# A helical binder for prophage pi2 protein 40

A single tryptophan stood out among the leucines, phenylalanines and charged residues of a largely helical surface on prophage pi2 protein 40. That protein, or possibly one domain of it, was the target for a minibinder of 77 residues.

Target sequence: MLKKVINVGGKEVAFRSSATVPRLYRAKFKRDIFKDLAKLESSYKGSKEEGEEFAIDDLEIFENVAYIMAYHADNTIPDNIDDWLDQFEMFSIYEVLPEILALWGTNLITDIDSKKNLKKVAGR

Starting binder: NEEEEAKPLAILIFIILAAAGYAETNPTARRTLRRAVELLQEYDEDELERIVKASGSKSMEKALKRAERVVDDFLNQ

This is the structural model for those sequences.
Amino acid sequence: MLKKVINVGGKEVAFRSSATVPRLYRAKFKRDIFKDLAKLESSYKGSKEEGEEFAIDDLEIFENVAYIMAYHADNTIPDNIDDWLDQFEMFSIYEVLPEILALWGTNLITDIDSKKNLKKVAGR
Amino acid sequence: NEEEEAKPLAILIFIILAAAGYAETNPTARRTLRRAVELLQEYDEDELERIVKASGSKSMEKALKRAERVVDDFLNQ
């Protein structure tokens, strides 16, 4: 089970990660999460090479992912991300991000191990 | 400014972990993952450990270790 309760701005919030997060992201935001990731990577590269700080719009993807994972865990939260974010007096994605990353990475490591098992069984 | 160094690293780790799950079937995800892996490789291991220890976050530590496993898997495909 890939679910964790994290304290966000003094409020406990349940988050859930699964393989469906990219589909939920597209359903909710009508955008391709991987195109948003590509944009973030480009901003990261520019920031590192030229010393530019991230714009607020570059960090929007983190709020979107956090919302999707929260909605995945609890579908009674507001259907609108802005209404959900307004529930927090001080939402800081930088405080939440490491916890979300740890949860997201669990799905991925399991999938990698499954692929290795399939190769081993196939005799390759 | 050790806290400031942790933020860019967390973002880079997020890009890697989020893209890697779909890199086999999504060309945008694969290209993004390749570029993010190259950026992570610009860090020394000592530098990564210093930044993660300074963050004080066990979750950040776990995320970095998972990102390193993803990188190893990606480079050995």
């Amino acid at each position: 089970m890939l679910k964790k309760v994290i304290n966000v701005g003094g409020k406990e919030v349940a988050f859930r990660s699964s393989a469906t997060v990219p589909r939920l992201y597209r359903a909710k935001f009508k955008r391709d999460i991987f195109k948003d990731l590509a944009k973030l990577e480009s901003s990261y590269k520019g920031s590192k090479e030229e010393g530019e700080e991230f714009a607020i719009d570059d960090l929007e993807i983190f709020e979107n992912v956090a919302y999707i994972m929260a909605y995945h865990a609890d579908n009674t939260i507001p259907d609108n991300i802005d209404d959900w974010l307004d529930q927090f007096e001080m939402f800081s994605i930088y405080e939440v991000l490491p916890e979300i990353l740890a949860l997201w990475g669990t799905n991925l490591i399991t999938d990698i191990d499954s692929k290795k098992n399939l190769k081993k069984v196939a005799g390759r | 400014n050790e806290e400031e160094e942790a933020k860019p690293l967390a973002i880079l780790i997020f890009i890697i972990l989020a893209a890697a799950g779909y890199a086999e079937t999504n060309p945008t995800a694969r290209r993004t993952l390749r570029r993010a892996v190259e950026l992570l490789q610009e860090y020394d291991e000592d530098e990564l450990e210093r930044i993660v220890k300074a963050s004080g976050s066990k979750s950040m530590e776990k995320a970095l270790k998972r990102a390193e496993r993803v990188v190893d898997d990606f480079l050995n495909q």

Every structure here was computed, and every change in binding reflects a model's assessment of the interface, with nothing measured. Each step made one or two swaps in the parent sequence, meaning the best design up to that point. At the outset, the model could not place the binder on the target with confidence.

## The first helix and its neighbours

The opening step changed K to Y at position 7, in the binder's first helix, and R to K at position 35, in its second. Set against the parent sequence, the variant was predicted to bind more weakly. One swap traded a charge for an aromatic ring and the other kept its charge, but neither design had a reliable placement from which to read a cause.

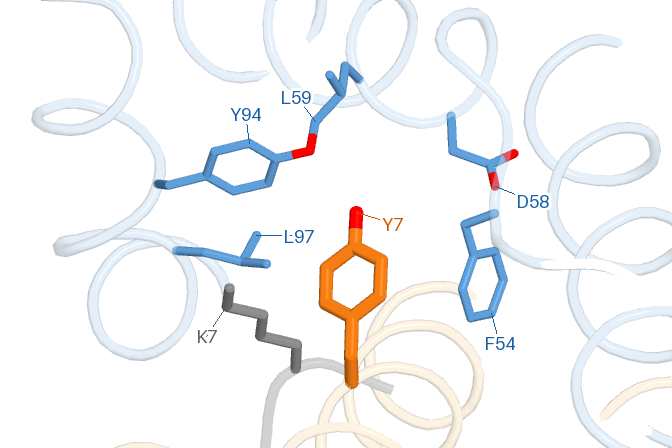
K to Y at position 7 near the target's F54, Y94 and L97, with the old side chain gray, the new one orange and target residues blue. Only one of the repeated predictions is pictured each time, with dashes for its possible hydrogen bonds; the text follows the consensus of the predictions, so the two can differ.

The model suggested that F to I at position 14, in the first helix, together with E to A at position 24, in the following loop, left affinity lower than before. The binder had given up a broad ring and a negative charge. Its placement remained uncertain, and the cost could not be divided between them.

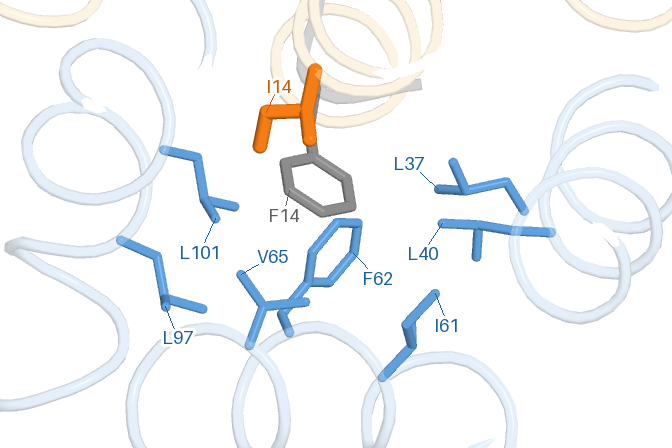
F to I at position 14, with the target's L37, L40, F62 and L101.

With I to K at position 11 and S to F at position 59 in place, predicted binding fell. The pair put a charge at a hydrophobic position of the first helix and a bulky ring at a small polar position of the fourth. There were again no trustworthy contacts to compare.

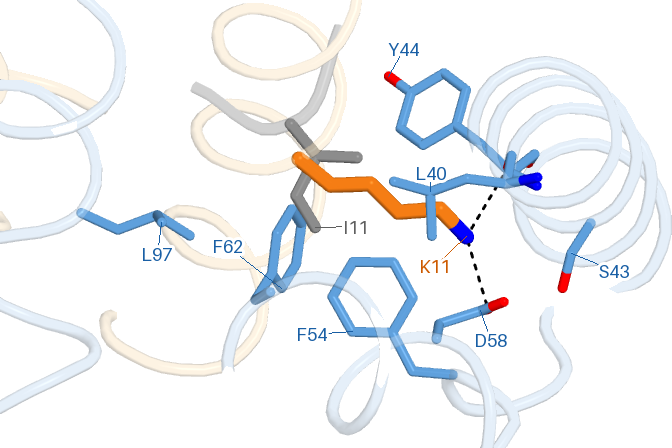
I to K at position 11, with the target's L40, Y44, F54 and F62.

When I to K at position 11 was paired instead with L to A at position 12, the complex was expected to be less stable. Both swaps removed branched hydrocarbon from the first helix, plausibly leaving less to bury against a partner, although the model still offered no dependable arrangement.

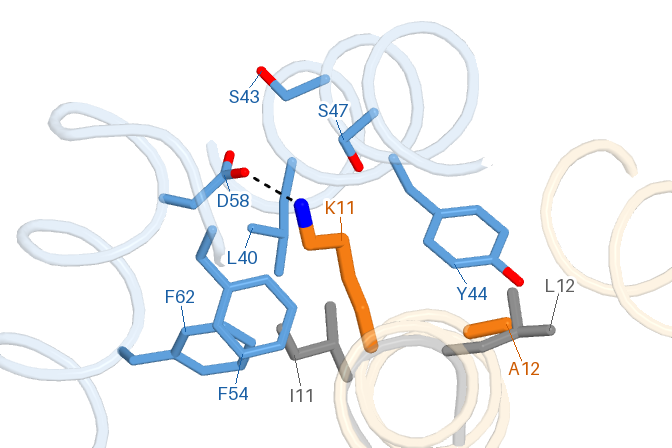
I to K at position 11 and L to A at position 12, with the target's L40, Y44 and F54.

A variant with E to R at position 42, in the second helix, and S to M at position 59 was predicted to bind less tightly than the parent sequence. It reversed a charge and replaced a hydroxyl with a long nonpolar chain. With the binder's position unresolved, contacts could not explain the result.

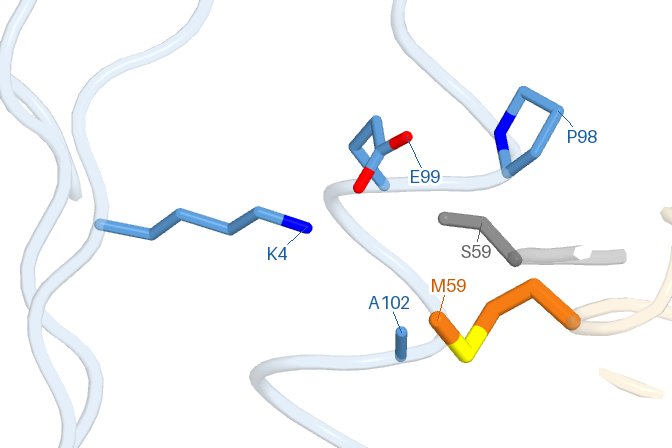
S to M at position 59, with the target's P98, E99 and A102.

The model suggested that A to M at position 18, in the first helix, left affinity higher than before. The binder now took up a definite position, with M18 lying against the target's L37, V65 and W104. Methionine is long and flexible, and it probably filled a hydrophobic recess that the methyl group of alanine could not reach. This swap, made alone, was carried into the parent sequence.

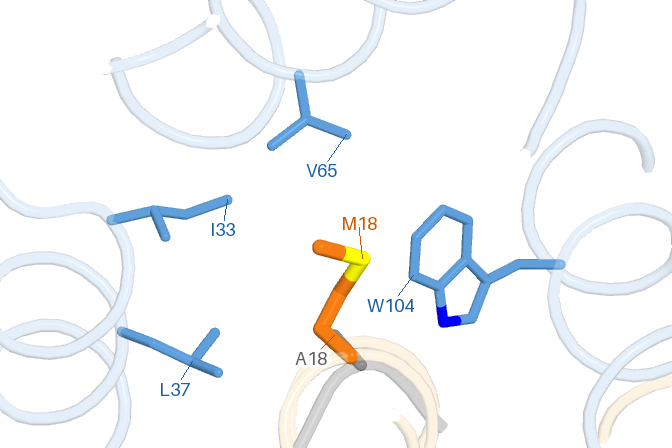
A to M at position 18, with the target's I33, L37, V65 and W104.

With I to Y at position 15 and E to Y at position 24 in place, computed binding fell. In the parent sequence, I15 had rested on the target's L37, L40 and E41, while E24 had formed a salt bridge with the target's K115. The variant lost its defined placement. Crowding in the helix or loss of the loop's charge pair could each have contributed.

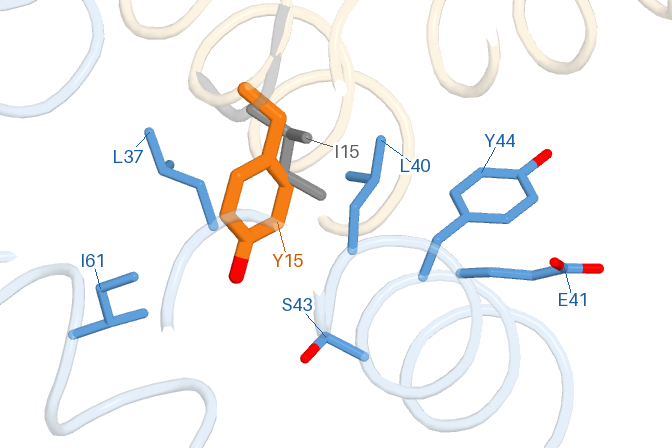
I to Y at position 15, with the target's L37, L40, E41 and Y44.

## The edge around Y44

Once the binder acquired I to L at position 11, the complex was expected to be less stable. I11 had fitted against the target's L40, Y44 and F54, whereas the leucine variant could not be placed reliably. The two residues are isomers, but isoleucine branches at the carbon next to the backbone and leucine branches one carbon farther out. Shape therefore seemed to matter here, beyond hydrophobicity alone.

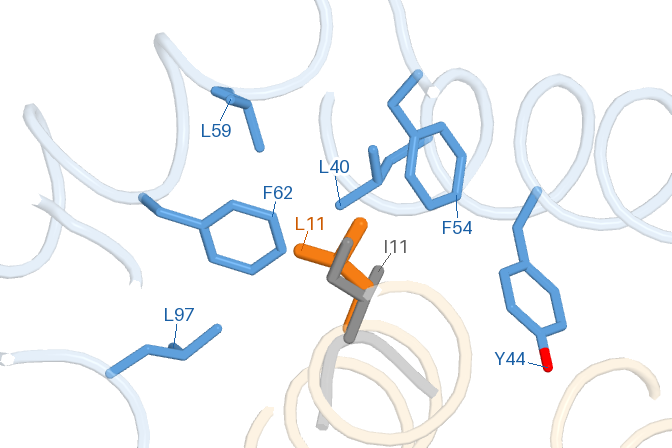
I to L at position 11, with the target's L40, Y44, F54 and F62.

Against the parent sequence, a variant with L to Y at position 12 and R to V at position 69 was predicted to bind more weakly. L12 had leaned on the target's Y44. R69, in the fourth helix, had lain along the target's I109 and paired with D113, though close to the like charge of K116. Valine could not preserve that salt bridge, and tyrosine may have fitted poorly beside Y44. The model no longer settled on a placement.

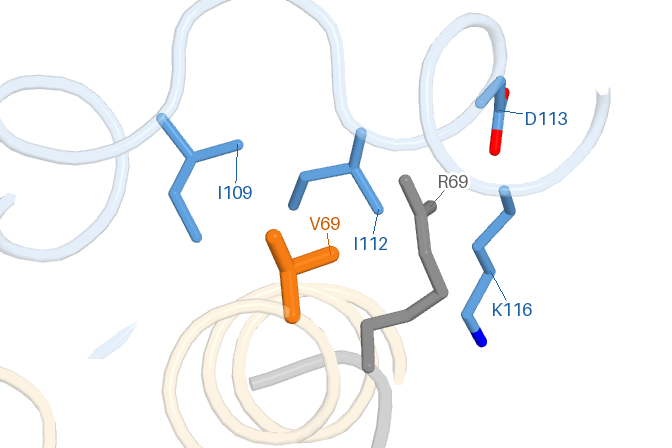
R to V at position 69, with the target's I109, D113 and K116.

The model suggested that L to W at position 12, with N to V at position 26, left affinity far lower than before. L12 had touched the target's Y44 and the loop residue N26 its F34, but no dependable interface survived. Tryptophan may have been too bulky, or valine may have disturbed a loop suited to asparagine. Alanine, tyrosine and tryptophan had now all fared worse at position 12, although each came with a second swap.

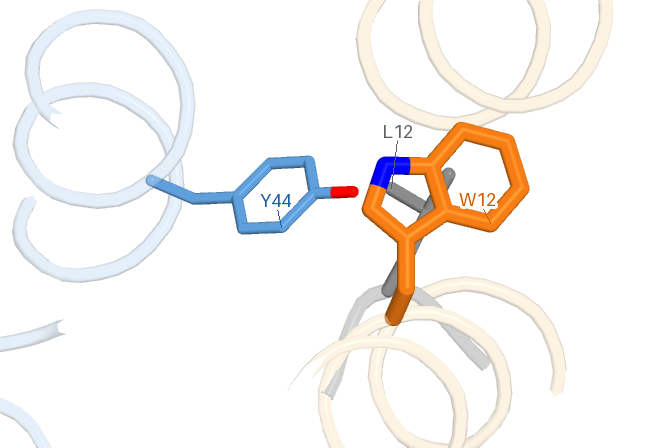
L to W at position 12, with the target's Y44.

## The flanks near T106 and L37

With I to V at position 11 and R to Q at position 66 in place, predicted binding rose. V11 kept the contacts with the target's L40, Y44 and F54 and added F62, consistent with a preference for branching near the backbone. In the fourth helix, Q66 retained arginine's hydrogen bonds to the target's T106 and the backbone of A102. It still lay against G105 and I109, though no longer against A102. The binder's K62 also gained a hydrogen bond to T106. A neutral amide evidently could serve here, but neither swap could be credited alone. Both were carried forward.

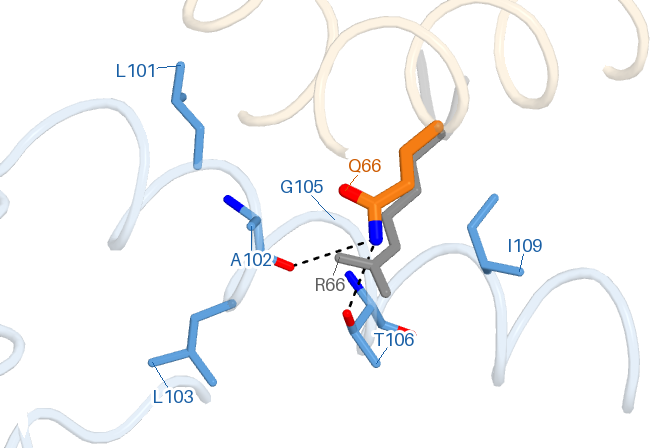
R to Q at position 66, with the target's A102, G105, T106 and I109.

When the binder acquired F to R at position 14 and T to W at position 32, the complex was expected to be far less stable. F14 had been enclosed by the target's L37, L40, I61, F62, V65, L97 and L101, and T32, in the second helix, had touched L37. The variant had no secure placement. Burying a charge in such an oily pocket was a likely penalty, and the large tryptophan may have added to it.

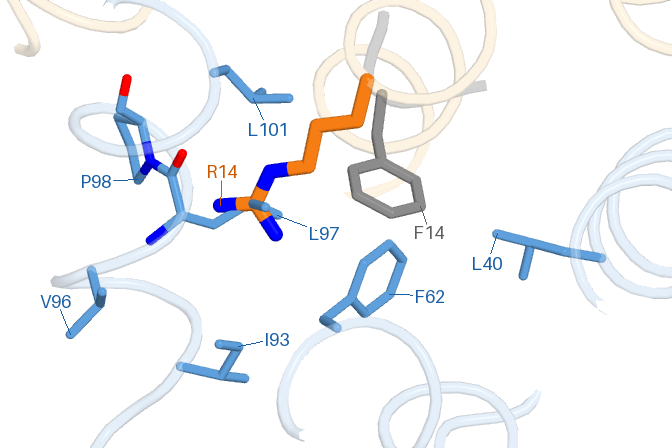
F to R at position 14, with the variant laid onto the earlier design's pose near the target's L40, F62, L97 and L101.

A variant with I to L at position 15 and T to V at position 32 was predicted to bind more tightly than the parent sequence. L15 met the target's L40 and E41, just as isoleucine had, while position 32 shifted its contact from L37 to A38. Elsewhere, the binder's L39 lost touch with the target's K45, and the binder's Y43 lost a hydrogen bond to the target's Y44. The contacts did not readily explain the gain, though leucine generally favors helices and valine offers a nonpolar surface of about threonine's size. Both swaps joined the parent sequence.

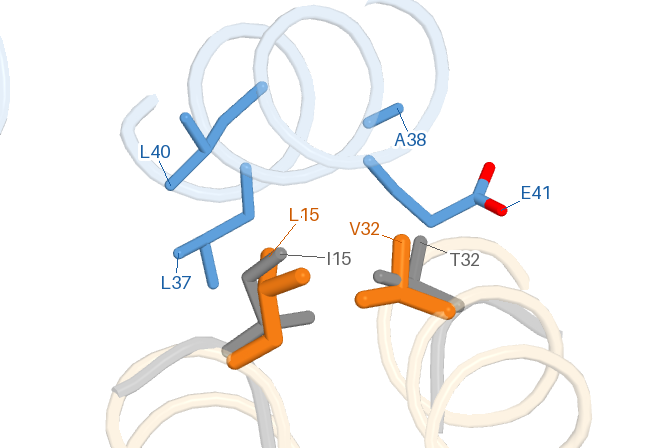
I to L at position 15 and T to V at position 32, with the target's L37, A38, L40 and E41.

The model suggested that V to L at position 32 left affinity lower than before. Valine had touched only the target's A38, while leucine also reached L37 and E41. Wider contact thus brought no benefit. Taken with the tryptophan variant, this hinted that the space suited a compact side chain.

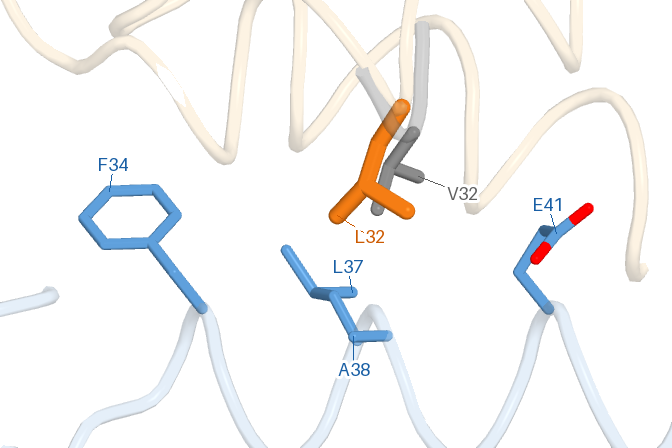
V to L at position 32, with the target's L37, A38 and E41.

## The hydrophobic floor and the rim at P98

With F to V at position 14 and L to V at position 15 in place, computed binding fell sharply. F14 had filled the pocket formed by the target's L37, L40, I61, F62, V65 and L101, with L15 alongside on L40 and E41. The model lost confidence in the placement. Neighbouring valines probably left a void and may have weakened the helix, though their separate effects were unknown.

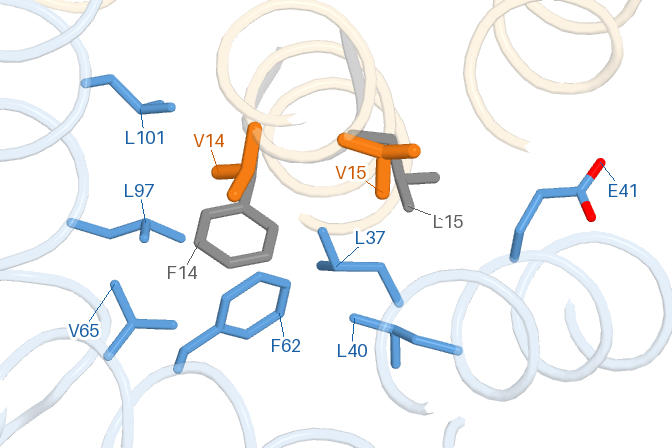
F to V at position 14 and L to V at position 15, with the target's L37, L40, F62 and L101.

Once the binder acquired A to L at position 10 and V to I at position 11, the complex was expected to be more stable. A10 had only grazed the target's L97 and L101, whereas L10 sat against L97 and P98. The restored I11 kept all of valine's partners and also reached the target's I56. Although the binder's I13 lost contact with L101, the larger side chains together probably covered the hydrophobic surface more fully. Both were kept.

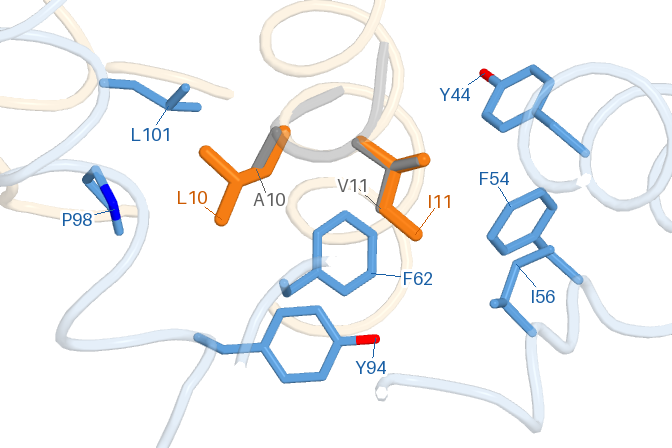
A to L at position 10 and V to I at position 11, with the target's Y44, F54, I56, F62 and P98.

A variant with P to K at position 8 and S to A at position 59 was predicted to bind about as tightly as the parent sequence. K8 kept the backbone hydrogen bond to the target's Y44 but lost proline's close fit against Y44 and F54. A59 stayed against the target's P98 and E99 without serine's hydrogen bond to E99, and the binder's K62 lost its bond to T106. These contacts may have mattered little, or their loss may have been offset. The parent sequence was retained.

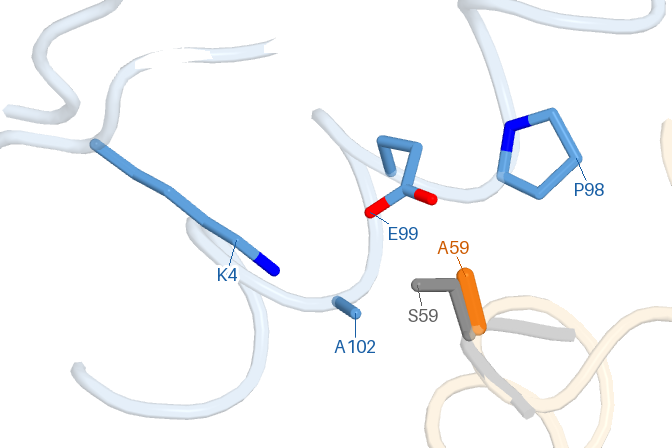
S to A at position 59, with the target's P98, E99 and A102.

## What the target asked of a binder

The best design carried L10, L15, M18, V32 and Q66 as its differences from the start. It was predicted to bind far better, with a confidently modelled interface.

Final binder: NEEEEAKPLLILIFLILMAAGYAETNPTARRVLRRAVELLQEYDEDELERIVKASGSKSMEKALKQAERVVDDFLNQ

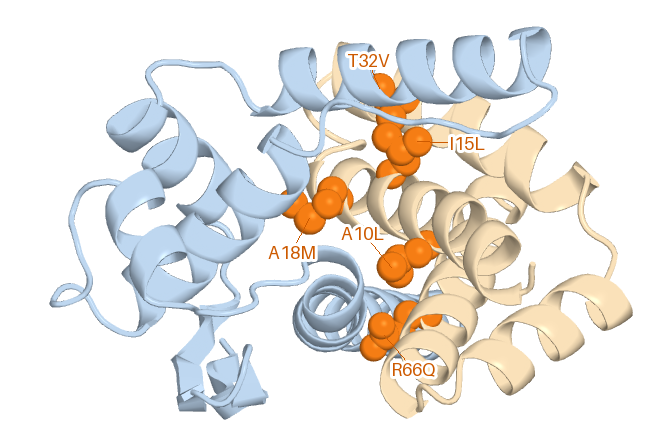
The whole final complex, with the target pale blue, the binder pale orange and the side chains that differ from the start as orange spheres.

Above all, the predictions favored a well-fitted hydrophobic face on the binder's first helix. M18 supplied a long, flexible chain beside the target's W104 and was the only gain traced to a single swap. F14 supplied a ring for the pocket between L37, F62 and L101, and every variant replacing it fared worse, though always alongside another swap. Position 11 suited isoleucine or valine against L40, Y44 and F54. Leucines at positions 10, 12 and 15 completed this face.

Around that core, the predictions favored a compact valine at position 32, facing the target's A38, and a hydrogen-bonding side chain such as glutamine at position 66, facing A102 and T106. The binder's E24, R35, E42 and R69 paired with the target's K115, E41, K48 and D113, respectively, although none of these salt bridges was tested alone.

The clearest things to avoid were leucine at positions 11 and 32. Paired swaps also argued against charges at 11 or 14, smaller side chains at 14, and aromatic rings at 12, 15 or 32. In the model, this target rewarded side chains that matched the shape of each space, and added contact alone was no assurance of tighter binding.